Biochemist: The target is an MmcQ/YjbR family DNA-binding protein from Alloprevotella. Its sequence is: MDIEEFRDYCLSLPGTTEKMPFTEVHRAEVRGILVFCVADRWYCLVDVDEFNHFTIKYPPEEALQLRKTYEEVRPGWHMNKRHWITVSLEGTLDDDFIRQLLRRAHATLVATLPKRERVKYEQSAE

The binder is a nanobody, starting as: QWQLVESGGGLVQAGGSLRLSCTASGFTVVIIFAGWYRQTAGNEREWVAFIFGDGDDDYADSVKGRFTISRDNAKNTVYLQMNSLKPEDTAVYYCATFVDGEDNKISWGQGTPVTVSS

Structure prediction before any mutation:
């Protein structure tokens, strides 16, 4: 999966928008960060200049399980380590697994919205 | 519900100093990262400084060496120490924070005016 496929998949999830909040910052490691949001709330961060990992919001119990199971999964970089995980794209995780993580991260964020707002952004079952 | 409260602005002579504060108050929230922006009438907001969780910081070229961003996690507060102030620093200063929890977004303070006289 390249960065354009990753972007397109996130943007296909209900209500997802994107922004780059750090473009004026001089540090290269953050300047290229692209953020995916629902209702202006962040669920995924990725560096477009060095596309080798991404950081997502995730359920704490599932995040612990993933970190125990996969060497590619680590506590969230610069984020709350209980609620966020950083996933390496340089390992053995396939694209379908990456898509499942992104869907779960999106659903996790949507669950934080007021109940009235959630219906707008819930994913369709297929 | 929680809110950001900015303070420390005002009128100061050129060469002087001010310390701005931005406190997240209300329910239990934790500031993950924060920045300061400033705005003059008729212009877009301009980035001033940024600080990440473990102390990574960065500054706009126009303030580098004069301004220092810092945080006090026990007080849930972010500071901007502004030294060697110039008339060009006159603006409304806004803190922007990302807090962990149900919000997961950038939240903005109300703005605090700073006027630097010649």

Where does it sit?

Structural biologist: Across strands bearing target R41, W42 and K57, and loops spanning F22 to V30 and W77 to H83. The binder's CDR2 meets the first loop, CDR3 reaches the strands and second loop, and CDR1 touches target F22, W42 and M79. Numbering is sequential along each chain, with no antibody scheme. All structures and outcomes here are computed, and none is measured.

Biochemist: What does V30S/D56I/G101T do?

Structural biologist: It ranks better than the start and becomes the incumbent, the design on which further mutations are made. Binder D56 only grazes the target, whereas I56 rests against target R27 and E29, perhaps also relieving repulsion from that glutamate. T101 adds a backbone hydrogen bond to target K57, while binder position 30 makes no lasting contact either way. Their contributions cannot be separated.

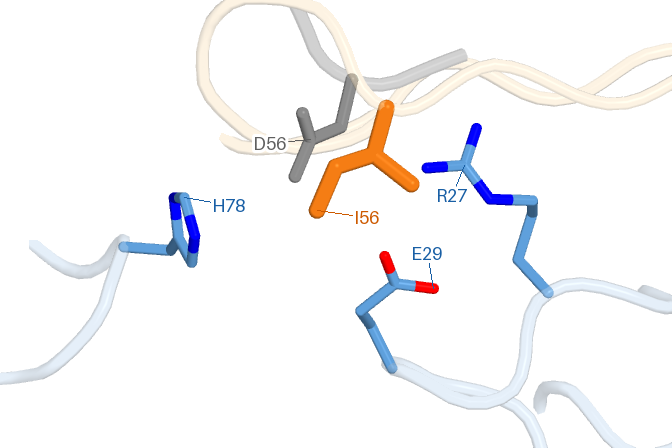
Binder D56I near target R27, E29 and H78, with the old side chain gray, the new one orange and target residues blue. The close-ups each come from a single predicted structure, whose polar contacts are dashed; some don't hold up in repeat predictions, and the text doesn't count them.

Biochemist: And adding D57I/N104S?

Structural biologist: Predicted binding is stronger, so both carry forward. Binder position 57 keeps its backbone hydrogen bond to target R27. S104 gives up asparagine's packing, but retains the backbone pairing with target W42 and the hydrogen bond to K57, so a small polar group seems sufficient. Binder D58 also gains a hydrogen bond to target H26.

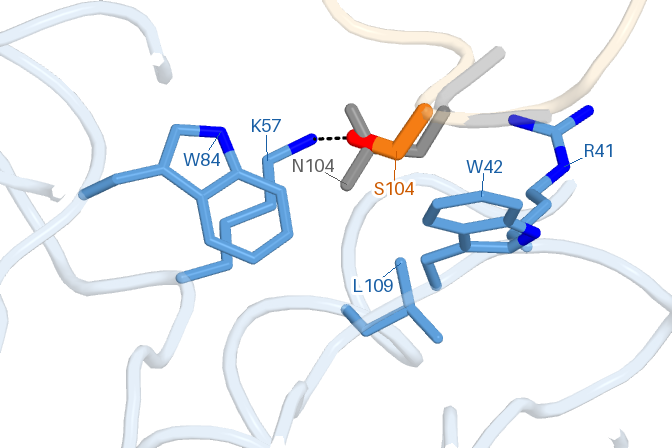
Binder N104S among target R41, W42, K57, W84 and L109.

Biochemist: How does I56R/D58Y fare?

Structural biologist: It ranks worse than the incumbent. Binder R56 leaves target R27, E29 and V30 for W77 and H78. Y58 still lies against the first loop but lacks aspartate's hydrogen bonds to target H26, and binder I57 loses its bond to target R27. A looser hold on that loop is the likely cost.

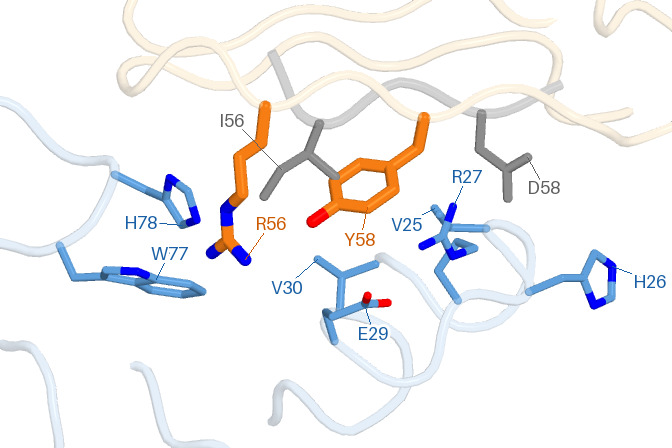
Binder I56R/D58Y with target H26, R27, E29, W77 and H78.

Biochemist: What about D58R/S104L?

Structural biologist: The predicted effect is strongly negative. Binder R58 trades the target H26 bonds for contact with V30, and L104 leans on target R41 and W42 without serine's hydrogen bonds. The whole binder shifts, plausibly because polar anchors in CDR2 and CDR3 go together.

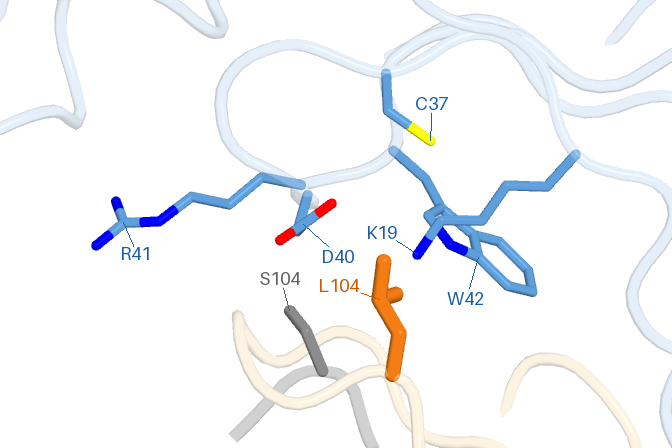
Binder S104L near target D40, R41 and W42, with the old binder laid onto the new pose.

Biochemist: What does G55D do alone?

Structural biologist: It ranks better and joins the incumbent. The glycine has no stable target contact, and D55 only brushes target R27 and H78. A negative charge near that arginine may help, but the contacts don't really explain the gain.

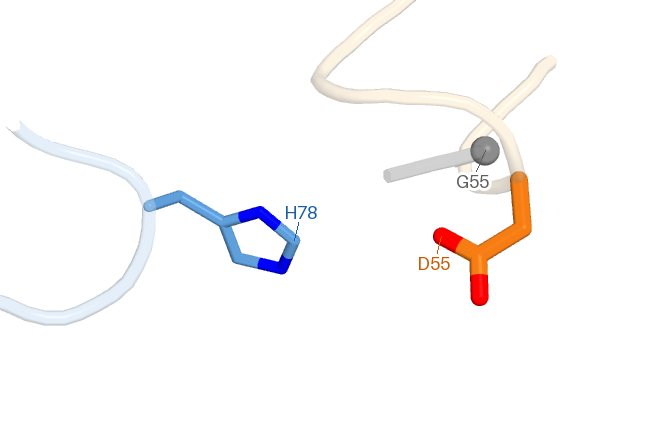
Binder G55D beside target H78.

Biochemist: And D58P?

Structural biologist: Predicted binding is much weaker. Proline touches target R27 and bonds to it through the backbone, but loses the packing on V25 and H26 and the hydrogen bonds to H26. Binder I56 also comes away from target R27 and E29. This lone mutation suggests that aspartate helps organize the patch, though proline's rigidity may contribute.

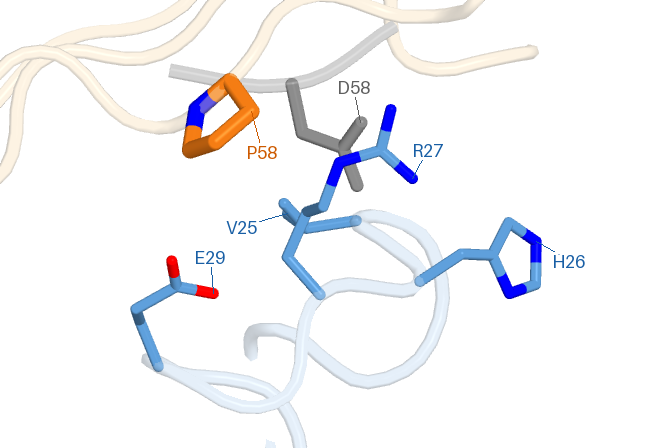
Binder D58P with target V25, H26, R27 and E29.

Biochemist: What happens with D58P/I106M?

Structural biologist: This mutant ranks worse than the incumbent. P58 again lacks the bonds to target H26, while M106 keeps isoleucine's contact with target W42 and also reaches F22. The drop is smaller than for D58P alone, so methionine may compensate partly, but its effect alongside binder D58 is unknown.

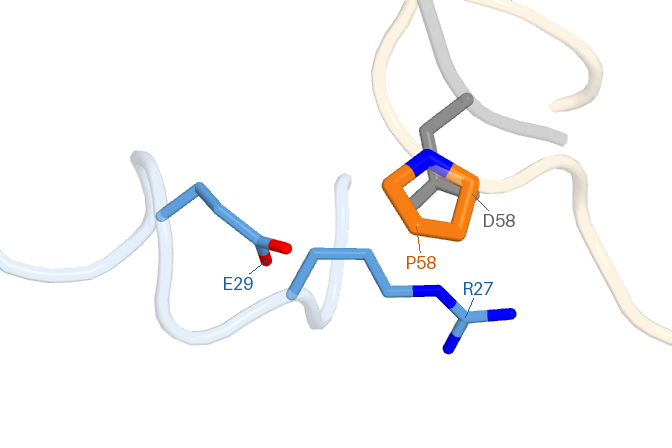
Binder D58P near target R27 and E29, with the old binder laid onto the new pose.

Biochemist: How about D55F/S104Y?

Structural biologist: The predicted effect is negative. F55 only skims target R27, giving up a charge while probably leaving its ring exposed. Y104 preserves the backbone pairing with target W42 and lies against K57 and W84, but the hydrogen bond to K57 disappears. Either mutation could be responsible.

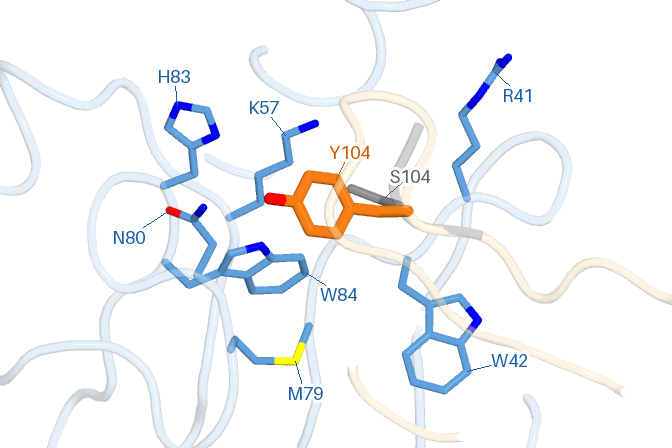
Binder S104Y among target R41, W42, K57 and W84.

Biochemist: And G53T/D58G?

Structural biologist: Predicted binding is weaker. T53 turns a glancing contact with target H78 into packing, but G58 lets go of target V25, H26 and R27. Losing the aspartate probably outweighs anything threonine adds.

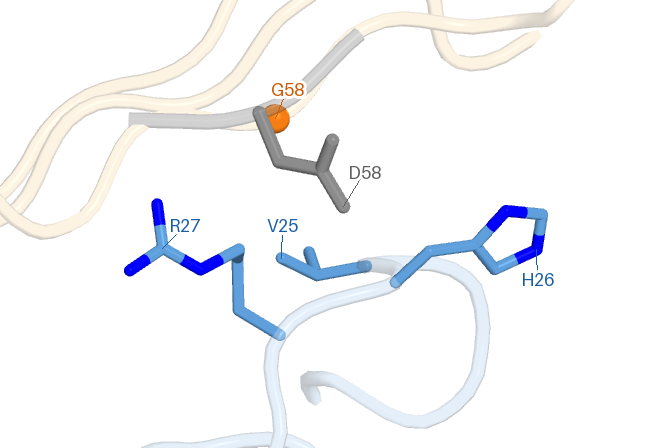
Binder D58G beside target V25, H26 and R27.

Biochemist: What comes of G53L/D100L/K105E?

Structural biologist: It ranks far worse. The binder cannot be placed reliably, so the new contacts are unknown. In the incumbent, G53 lies close to target H78, D100 hydrogen-bonds to target N80, and K105 rests on target R41. Crowding, a lost polar bond and charge reversal are all possible causes.

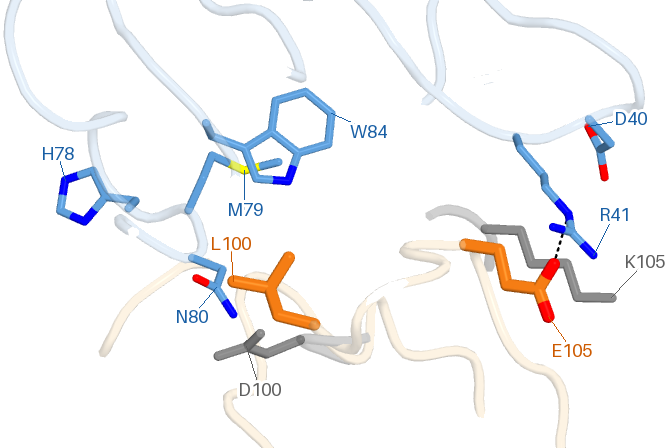
Binder D100L/K105E with target D40, R41, M79, N80 and W84.

Biochemist: What about I57T/S104G?

Structural biologist: Predicted binding is far weaker. The backbone bonds to target R27 and W42 survive, but G104 makes no hydrogen bond to target K57, and binder D58 loses a bond to target H26 while gaining one to R27. Serine's hydroxyl may matter, or glycine may loosen CDR3, though I57T could share the blame.

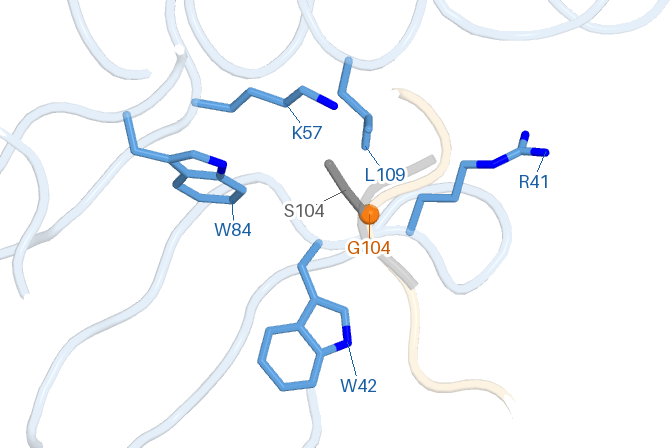
Binder S104G among target R41, W42, K57, W84 and L109.

Biochemist: In CDR1, what does I32A/F33L do?

Structural biologist: The predicted effect is about neutral, and the incumbent stays. A32 still touches target M79, and L33 still meets target F22 and W42, so smaller nonpolar groups appear adequate. Elsewhere, some polar contacts form and others break.

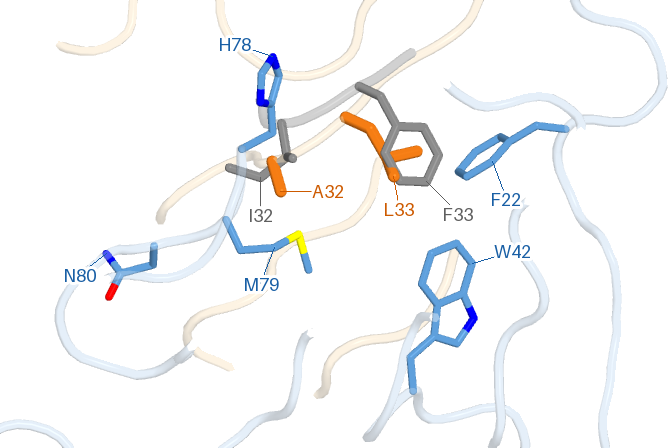
Binder I32A/F33L with target F22, W42 and M79.

Biochemist: And I32A/V99D?

Structural biologist: This mutant ranks better and becomes the incumbent. A32 keeps the contact with target M79, and binder F52 and D100 now reach that methionine too, perhaps because alanine leaves room. D100 also moves its hydrogen bond to the backbone of target N80. Binder position 99 has no persistent target contact before or after, so any effect there is probably indirect. Neither mutation appears alone, so the credit goes to the pair.

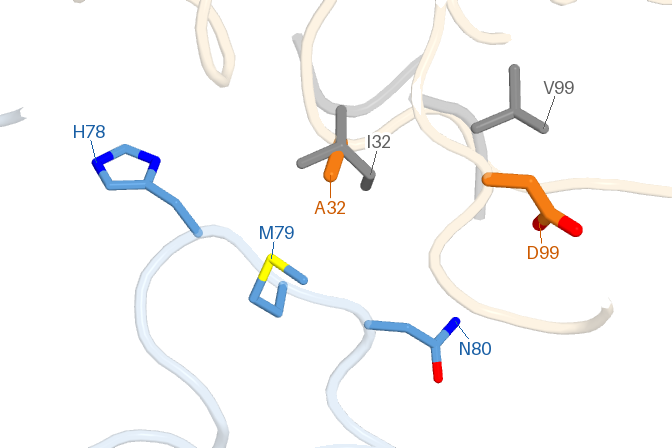
Binder I32A/V99D near target H78, M79 and N80.

Biochemist: How does F52Y/F98V/D100H compare?

Structural biologist: Its predicted effect is strongly negative. Y52 loses contact with target F22 and M79, and V98 keeps target W42 but also loses M79. H100 makes the same contacts as aspartate. That points toward thinner hydrophobic packing, although removing the negative charge may matter too.

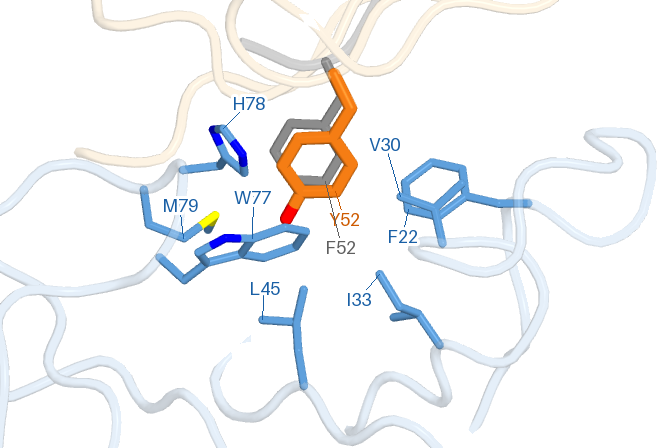
Binder F52Y among target F22, V30, W77, H78 and M79.

Biochemist: What about I56L/F98D?

Structural biologist: It ranks much worse. No dependable pose emerges, leaving only the old contacts to reason from: I56 bridges the target's two loops, and F98 covers target W42 and M79. Aspartate would suit that nonpolar surface poorly, but leucine's different shape cannot be ruled out.

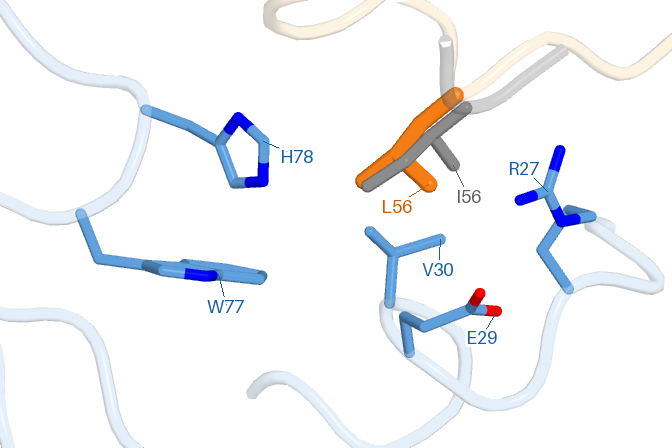
Binder I56L with target R27, E29, V30, W77 and H78.

Biochemist: And D55E/Y59H?

Structural biologist: Predicted binding is essentially unchanged, so neither is kept. Before and after, binder position 55 only grazes target R27 and H78, and position 59 does the same with target H26. Both seem peripheral enough to tolerate these mutations.

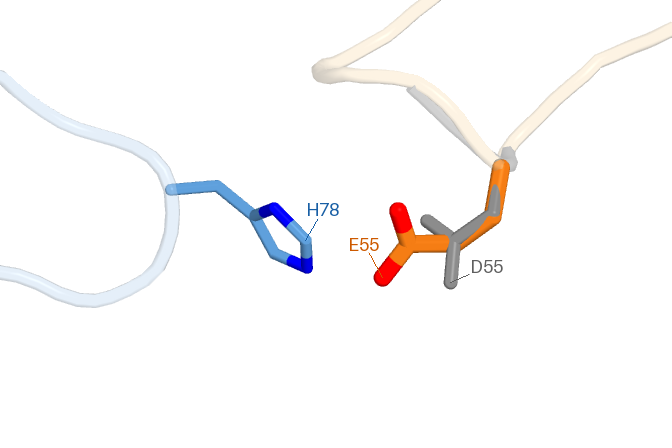
Binder D55E beside target H78.

Biochemist: What does F33I/T101D do?

Structural biologist: It ranks worse. Binder I33 retains the contacts with target F22 and W42. D101 hydrogen-bonds to target H83, but loses threonine's backbone bond to K57 and its packing on N80 and H83. Binder A32 also slips off target M79. The contacts implicate position 101 more, without isolating it.

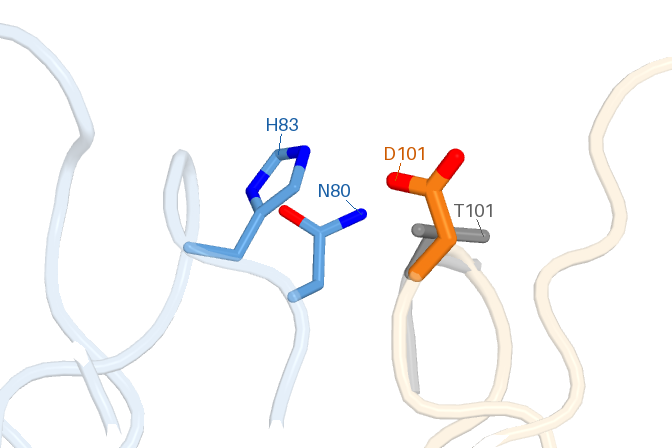
Binder T101D beside target N80 and H83.

Biochemist: Which design is best overall?

Structural biologist: The one carrying V30S/I32A/G55D/D56I/D57I/V99D/G101T/N104S. It ranks far better than the start, and its interface is confidently predicted. Its sequence is: QWQLVESGGGLVQAGGSLRLSCTASGFTVSIAFAGWYRQTAGNEREWVAFIFGDDIIDYADSVKGRFTISRDNAKNTVYLQMNSLKPEDTAVYYCATFDDTEDSKISWGQGTPVTVSS

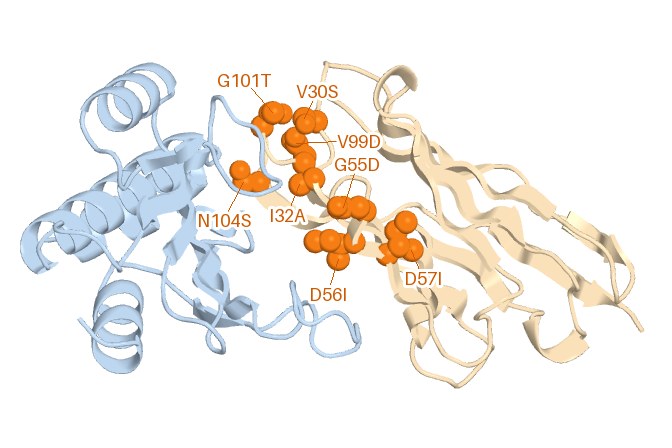
The final complex, with the target pale blue, the binder pale orange and side chains that differ from the start as orange spheres.

Biochemist: So what does this target want from a binder?

Structural biologist: The predictions favor a hydrophobic center flanked by polar anchors. Binder F33, F50, F52, F98 and I106 together cover target F22, W42 and M79, with framework W47 against target E24 and V25. The preferred design has phenylalanine at binder positions 52 and 98, a small residue at 32, and a branched nonpolar one at 56 bridging the loops.

The best-supported anchor is binder D58, hydrogen-bonded to target H26: every mutant replacing it ranks lower. In CDR3, the predictions favor a small polar side chain at 104 that bonds to target K57 while its backbone pairs with W42. Binder D100 and T101 engage the region around target N80, and binder D103 forms a salt bridge with target R41. At the rim, an acidic residue suits binder position 55.

They argue against replacing binder D58, putting glycine or a bulky group at 104, and shrinking or charging 98. Apart from D58P, those warnings rest on combined mutations, so they are less certain for any single position.